Student: How does a binder grip a surface where greasy rings sit among charged side chains? That is the problem at this site on a Fido domain-containing protein from Bacillales, and the binder is a nanobody.

Target sequence: MIVGLTANDIRLIHDIMLETYGGIPGIKDPGMLDYIAEKPFYGPFGLKGEAFPGLFLKAAIYMESIATLHCFNDAHKRTSIGCAEMFLNFNGYELDMHEGELFDLAIEIATKEKDIHQIAEWIEQHAVQIKDDK

Starting nanobody: EVQLVESGGGLVQPGGSLRLSCAASGRTVSDLEIGWFRQAPGQEREFVALIYAFSTSTDYSDSAKGRFTISRDNAKNTVYLQMNSLKPEDTGVYFCAAVDPRDPYKSYWGQGTQVTVSS

Here is the predicted structure of the unmutated complex.
């Protein structure tokens, strides 16, 4: 079962990005935040179960939704990346990331150079399973 | 308030094509999640295609992939569904629907347009 982000998870990551990098605080609409959290599982219109099949497409929807609503300053790119990373971590993956690569992806999303399927492909290519030897 | 008016339905032979239009008023189509749904008699309404607000991203049902294309014309404030390689199972009433991401618990629906695919 794929574990999604809650609105509180997204809020927490946004708060961390503001604390770490600065930026204008605030969430304009709590309903929008709930919508973003639910979208990878239900989609708009309450599309249940099959809207965005698979882990990496769901991660792509989190990234795109957070980055494209334009209700954040520069912290919205960092927030979109952080949410995708947390979502993947909840589901046993981490991004094998170089900071420049993540920033380039965030720019491509913000400039609409990639659609959600292209974003998902990029994420899948850079995701590695978390190995726990404890 | 958003009003949606579908057009372009009709009778077509299997293998044929139709383009459905969804003309919007009250809001700019680029600001809305807009989708196409269809309903055959005695069946539940099913998802066909979606174009996302503030985005060029689209999504399709399995039955629509490779045959149907959703697109947006901002100048005409209209969303299209290009349907190619039509099959009898595509028969139904096609509805255009919209959701504003800023008020996502309210959806807007058109009246529907009939598509009939028969030999």
């Amino acid at each position: 079962m794929i574990v999604g982000l809650t609105a509180n998870d997204i809020r927490l990551i946004h708060d961390i990005m503001l604390e770490t990098y600065g930026g204008i605080p605030g969430i304009k609409d709590p309903g929008m935040l709930d919508y973003i959290a639910e979208k990878p599982f239900y989609g708009p219109f309450g599309l249940k179960g099959e809207a965005f099949p698979g882990l990496f497409l769901k991660a792509a929807i989190y990234m795109e939704s957070i980055a494209t609503l334009h209700c954040f300053n520069d912290a919205h790119k960092r927030t979109s990346i952080g949410c995708a990373e947390m979502f993947l971590n909840f589901n046993g993956y981490e991004l094998d990331m170089h900071e420049g690569e993540l920033f380039d992806l965030a720019i491509e999303i913000a400039t609409k150079e990639k659609d959600i399927h292209q974003i998902a492909e990029w994420i899948e290519q850079h995701a590695v399973q978390i190995k726990d030897d404890k | 308030e958003v009003q949606l008016v579908e057009s372009g339905g009709g009778l077509v032979q299997p293998g044929g094509s139709l383009r459905l239009s969804c003309a919007a008023s009250g809001r700019t189509v680029s600001d809305l999640e807009i989708g196409w749904f269809r309903q055959a008699p005695g069946q539940e309404r099913e998802f066909v295609a979606l174009i996302y607000a503030f985005s060029t991203s689209t999504d399709y049902s399995d039955s629509a992939k490779g045959r149907f294309t959703i697109s947006r014309d901002n100048a005409k404030n209209t969303v299209y569904l290009q349907m190619n390689s039509l099959k009898p199972e595509d028969t139904g009433v096609y509805f255009c629907a919209a959701v504003d991401p800023r008020d996502p618990y309210k959806s807007y629906w058109g009246q529907g347009t009939q598509v009939t695919v028969s030999s």

Tutor: It has to cover the rings without burying unpartnered charges. Numbering each chain sequentially, without an antibody scheme, the target offers a nonpolar loop bearing Pro44, Phe45 and Leu47, and helices bearing Tyr35, Lys39 and Glu64. The nanobody meets them with its framework and its loops, CDR1, CDR2 and CDR3. However plausible, the structures and binding effects here are all computed, not measured. Each candidate is made from the incumbent, the best design so far, and replaces it only by doing better.

Student: Does mutating the binder's valine 99 to isoleucine do anything to binding?

Tutor: Yes, it weakens predicted binding. Val99, in CDR3, rests against target Phe45, whereas the isoleucine candidate has no reliable placement on the target. The extra carbon may fit awkwardly, but there are no contacts to confirm that.

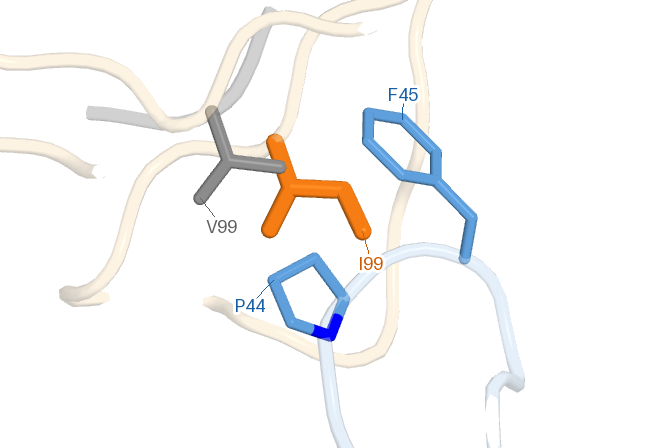
Valine 99 to isoleucine, with the old side chain gray, the new one orange, and target Pro44 and Phe45 blue. These views use one predicted model apiece and draw its polar contacts as dashes; a bond that most other predictions lack is treated as absent in the text.

Student: Is glycine 35 to aspartate deleterious?

Tutor: Yes, severely so in the prediction. This CDR1 glycine only grazes target Phe45, and with aspartate the binding arrangement becomes uncertain. A carboxylate probably lacks both room and water beside that ring.

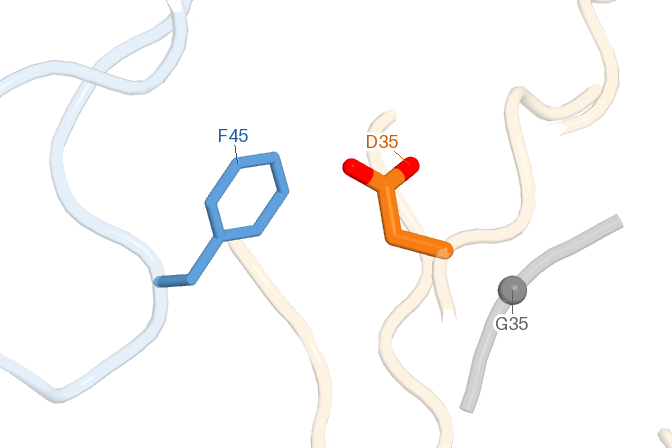
Glycine 35 to aspartate, beside target Phe45.

Student: Does valine 99 to leucine reduce the binder's hold?

Tutor: Yes, the modelled hold is reduced. Valine's contact with target Phe45 gives way to a poorly defined complex. Leucine is also greasy but branches farther out, so shape may matter in this incumbent.

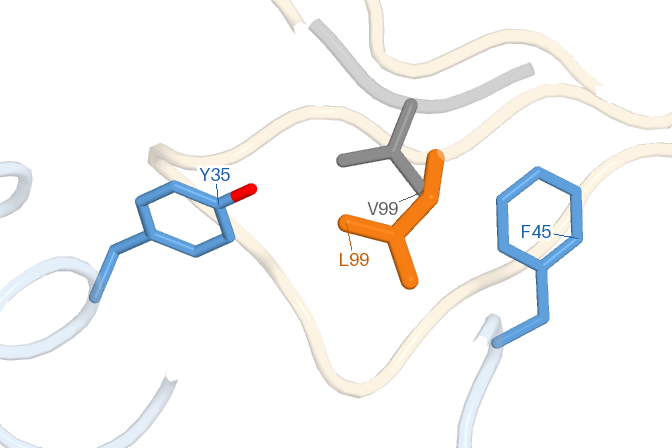
Valine 99 to leucine, with target Tyr35 and Phe45.

Student: With valine 99 to aspartate, would the binder hold more firmly?

Tutor: No, less firmly, by prediction, and no dependable structure emerges. Replacing hydrocarbon against target Phe45 with a charge plausibly costs hydration and offers nothing back.

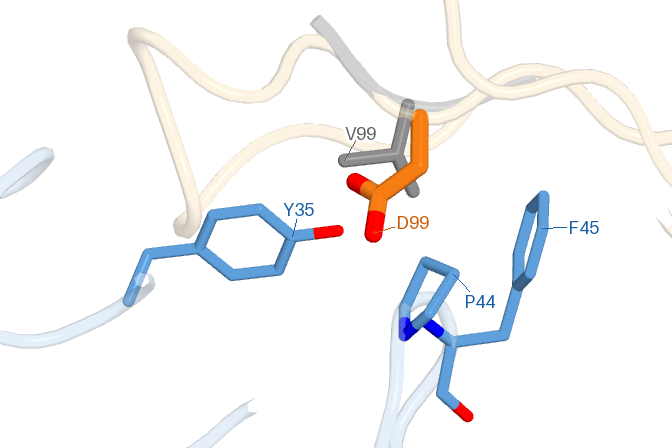
Valine 99 to aspartate, laid onto the incumbent's pose, with target Tyr35, Pro44 and Phe45.

Student: True or false: serine 107 to glutamate costs some binding.

Tutor: False; it gains predicted binding and becomes the incumbent. Ser107, in CDR3, hardly reaches target Phe45, while glutamate lies against it. Its longer carbon stem may cover the ring while leaving the charged tip in water.

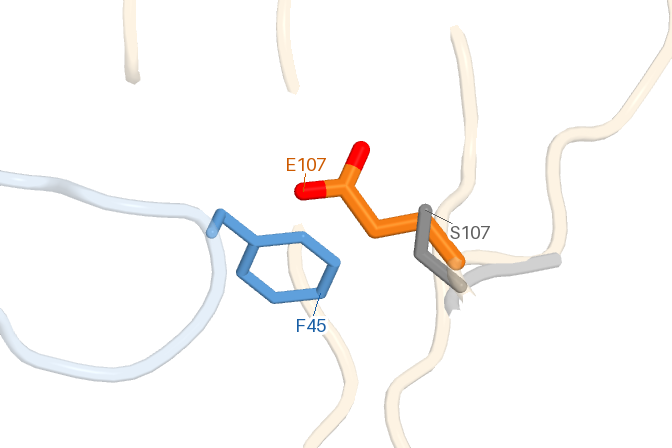
Serine 107 to glutamate, next to target Phe45.

Student: Does arginine 102 to leucine affect binding at all?

Tutor: Yes, computed binding weakens. This CDR3 arginine lies against target Asp29 and Met32, and leucine keeps only Met32. Arginine's long stem and positive tip seem better suited to a methionine with an acidic neighbour.

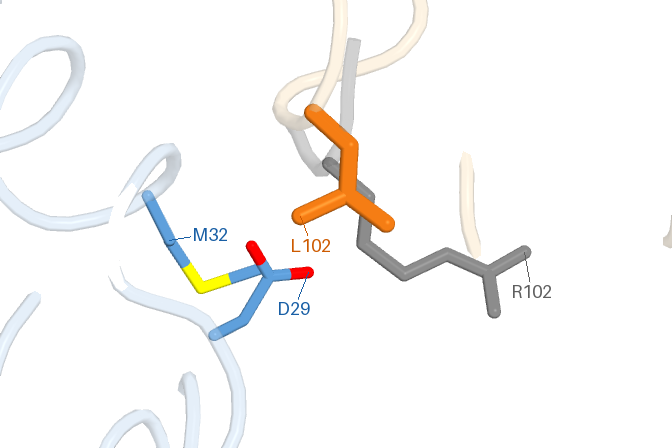
Arginine 102 to leucine, with target Asp29 and Met32.

Student: Is leucine 50 to asparagine harmful to binding?

Tutor: Yes, the predicted harm is large. Leu50, in CDR2, covers target Pro44 and Phe45, and the asparagine candidate cannot be placed with confidence. Those nonpolar side chains offer an amide no hydrogen bonds, which may explain the loss.

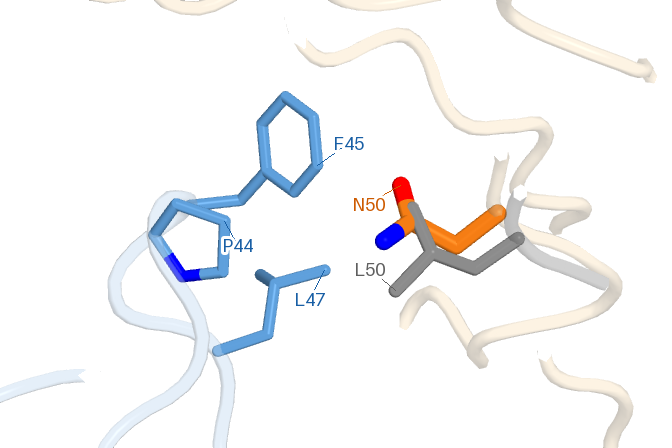
Leucine 50 to asparagine, with target Pro44, Phe45 and Leu47.

Student: Does alanine 53 to serine loosen the hold?

Tutor: Yes, the expected hold is looser. Either residue at this CDR2 position just brushes target Leu69, but the binder's Pro101 loses its own contact with that leucine. The hydroxyl may shift how the loops settle.

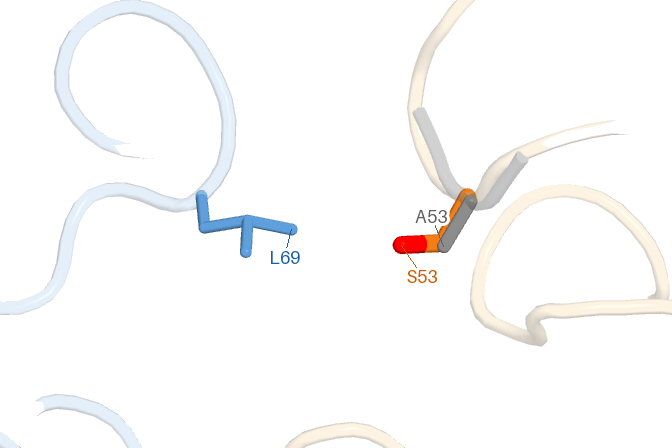
Alanine 53 to serine, near target Leu69.

Student: Would glutamate 33 to aspartate give a firmer hold?

Tutor: No, a far weaker one is predicted. Glu33, in CDR1, hydrogen-bonds to target Tyr35, forms a salt bridge with Lys39, and rests against Tyr35 and Pro44. Aspartate leaves the complex unresolved. It keeps the charge but is a carbon shorter, suggesting that reach matters.

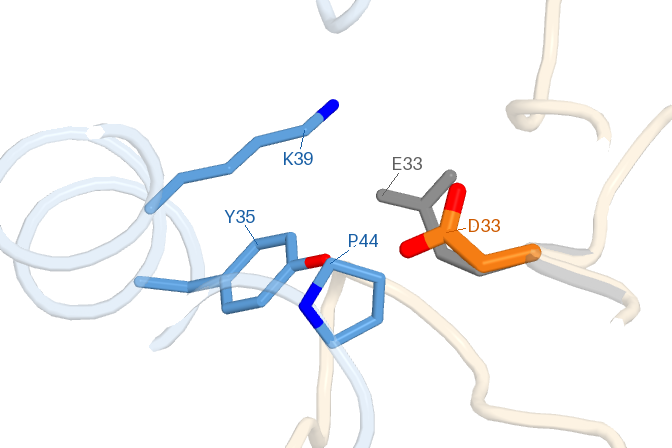
Glutamate 33 to aspartate, laid onto the incumbent's pose, with target Tyr35, Lys39 and Pro44.

Student: True or false: valine 99 to phenylalanine sacrifices binding.

Tutor: True, much predicted binding is lost. Valine touches target Phe45, and one might imagine two rings stacking there, but no convincing arrangement appears. The rigid ring is probably too bulky.

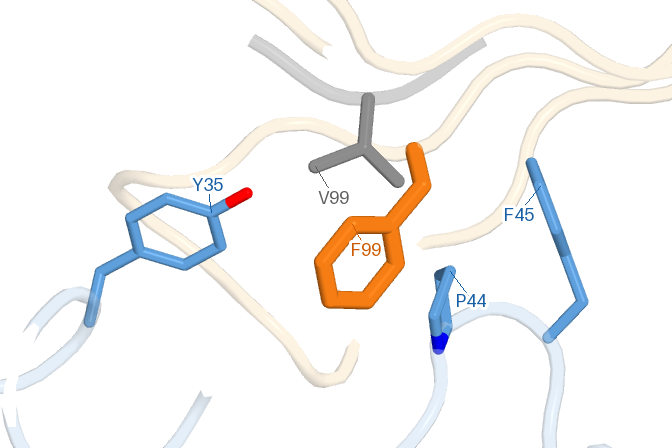
Valine 99 to phenylalanine, with target Tyr35, Pro44 and Phe45.

Student: Do glycine 35 to leucine and serine 55 to lysine, together, change binding?

Tutor: Yes, they greatly weaken modelled binding. Gly35 skims target Phe45, and Ser55, in CDR2, hydrogen-bonds to target Glu64; the candidate's contacts are uncertain. Leucine may crowd the ring, and lysine may be too long to replace serine's bond, but the blame cannot be divided.

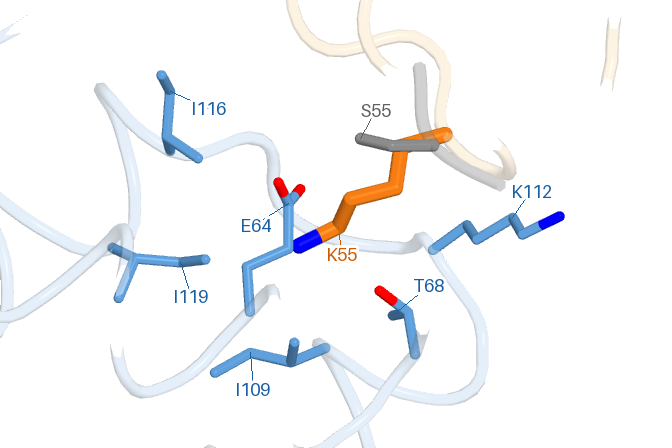
Serine 55 to lysine, laid onto the incumbent's pose, with target residues including Glu64, Thr68 and Lys112.

Student: Is serine 55 to glycine deleterious by itself?

Tutor: Yes, strongly, according to the prediction. Glycine removes the hydroxyl that bonds to target Glu64, and the binder finds no clear seat. Both the missing bond and a floppier loop could contribute.

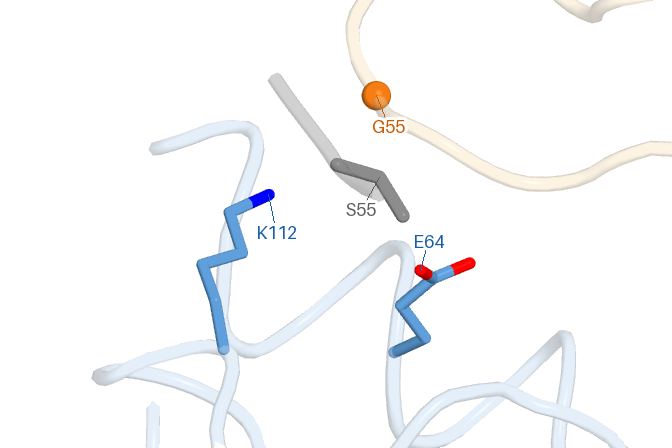
Serine 55 to glycine, with target Glu64 and Lys112.

Student: Does pairing threonine 56 to isoleucine with valine 99 to leucine reduce the hold?

Tutor: No, the predicted hold becomes firmer, and both mutations enter the incumbent. In CDR2, Thr56 scarcely meets target Lys112, whereas isoleucine lies against Lys112, Lys114 and Asp115, presumably using their carbon portions. Leu99 keeps target Phase45 in contact and adds Pro44. Leucine alone does worse in the starting design, so its effect may depend on Ile56 or Glu107, or Ile56 may outweigh it. No candidate tests Ile56 separately.

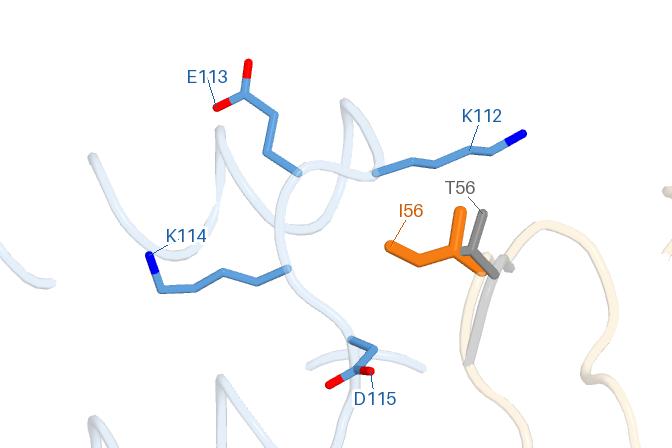
Threonine 56 to isoleucine, with target Lys112, Glu113, Lys114 and Asp115.

Student: Does glutamate 33 to isoleucine make any difference?

Tutor: Yes, computed binding falls sharply, with no trustworthy complex. Isoleucine offers hydrocarbon, but can supply neither the hydrogen bond to target Tyr35 nor the salt bridge to Lys39. Packing alone seems insufficient here.

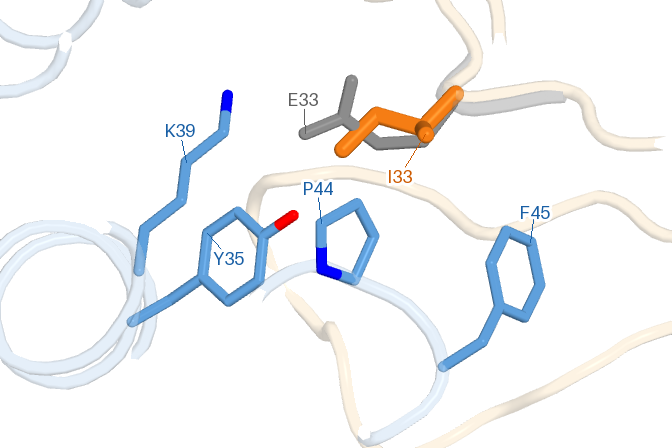
Glutamate 33 to isoleucine, laid onto the incumbent's pose, with target Tyr35, Lys39, Pro44 and Phe45.

Student: Is phenylalanine 54 to isoleucine detrimental?

Tutor: No, it is predicted to be about neutral, so the incumbent keeps phenylalanine. Both side chains rest on target Leu69 from CDR2, suggesting that this contact doesn't require an aromatic ring.

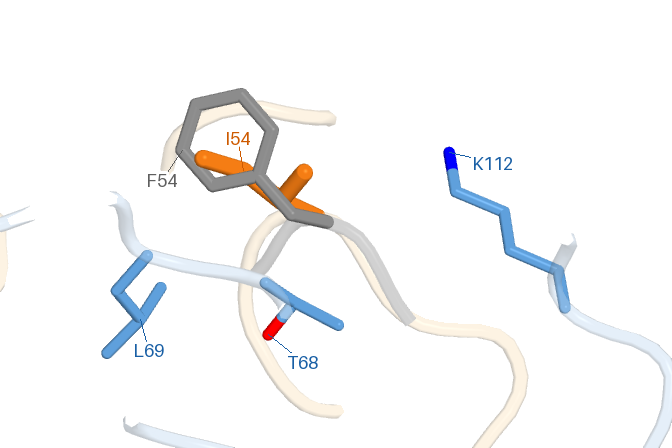
Phenylalanine 54 to isoleucine, with target Thr68, Leu69 and Lys112.

Student: Do serine 57 to proline and alanine 97 to phenylalanine together lessen the hold?

Tutor: Yes, the modelled hold is greatly reduced. Ser57, in CDR2, hydrogen-bonds to target Glu64 and the backbone of Ile116, and also nestles against Ile116. Ala97, in CDR3, touches target Phase45. With both mutations, placement is doubtful. Proline lacks serine's hydrogen-bond donors and phenylalanine may overfill the space, so either could be responsible.

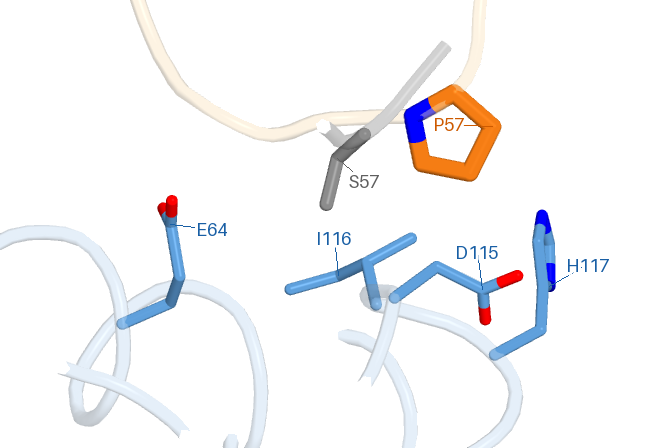
Serine 57 to proline, with target Glu64, Asp115, Ile116 and His117.

Student: Given tyrosine 52 to phenylalanine, would the binder hold more firmly?

Tutor: Yes, far more firmly in the prediction, and this becomes the incumbent. The CDR2 tyrosine contacts target Lys39, Pro44, Phe52 and Ile116. Phenylalanine keeps all but Pro44, and the binder's Asp59 now meets target Phe52. Removing the hydroxyl may spare the cost of burying a polar group, though the contacts alone don't explain so large a gain.

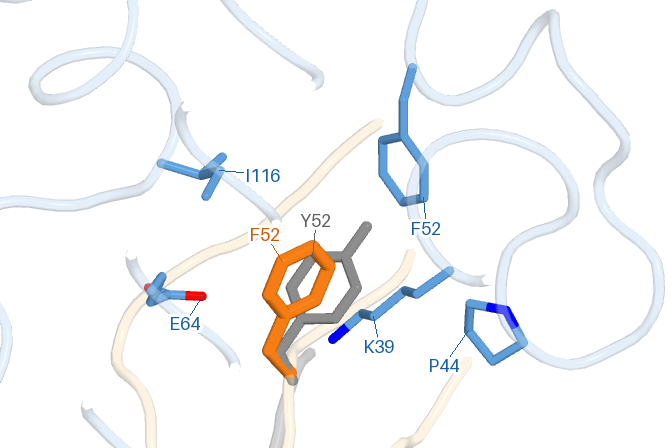
Binder tyrosine 52 to phenylalanine, with target Lys39, Pro44, Phe52, Glu64 and Ile116.

Student: True or false: serine 30 to aspartate with lysine 106 to arginine costs binding.

Tutor: False; predicted binding stays about the same, and the incumbent stands. Ser30, in CDR1, has no lasting target contact, while aspartate forms a salt bridge with target Lys112. Position 106, in CDR3, has no steady partner either way. The new bridge may only repay the water it displaces.

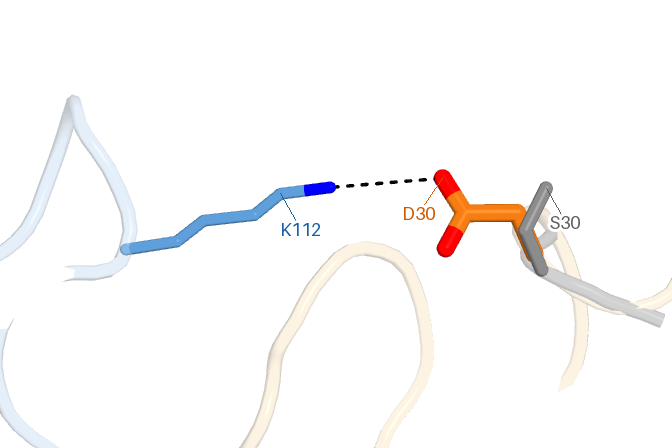
Serine 30 to aspartate, beside target Lys112.

Student: Which design comes out best overall?

Tutor: The one carrying tyrosine 52 to phenylalanine, threonine 56 to isoleucine, valine 99 to leucine and serine 107 to glutamate. Its predicted binding is far better than the starting design's, and its interface is modelled with confidence.

Final nanobody: EVQLVESGGGLVQPGGSLRLSCAASGRTVSDLEIGWFRQAPGQEREFVALIFAFSISTDYSDSAKGRFTISRDNAKNTVYLQMNSLKPEDTGVYFCAALDPRDPYKEYWGQGTQVTVSS

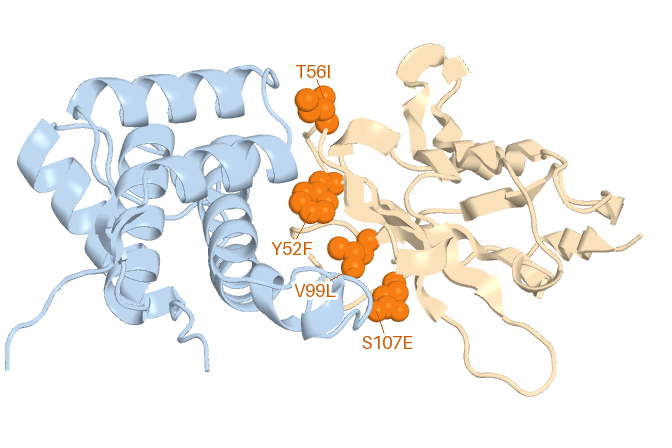
The whole final complex, with the target pale blue, the binder pale orange, and side chains that differ from the start as orange spheres.

Student: So what does this target want from a binder?

Tutor: The predictions favor precise polar partners amid well-fitted nonpolar cover. Keep binder Glu33 for target Tyr35 and Lys39, and the small hydroxyls of Ser55 and Ser57 for target Glu64, although Ser57 is changed only in a pair.

Around the target's Phe45 loop, the best design uses binder Phe37, Phe47, Leu50, Ala97, Leu99 and Glu107, with glycine at 35. Elsewhere, the predictions favor a ring without a hydroxyl at binder position 52, arginine at 102, and Ile56 together with Leu99, while 54 accepts either hydrophobic residue tried.

They argue against shortening or neutralizing Glu33, removing Ser55's hydroxyl, putting asparagine at 50 or serine at 53, and placing aspartate at 35 or 99. At 99, even greasy replacements fare worse alone, phenylalanine most of all, so choose that side chain for its fit with the rest of the interface.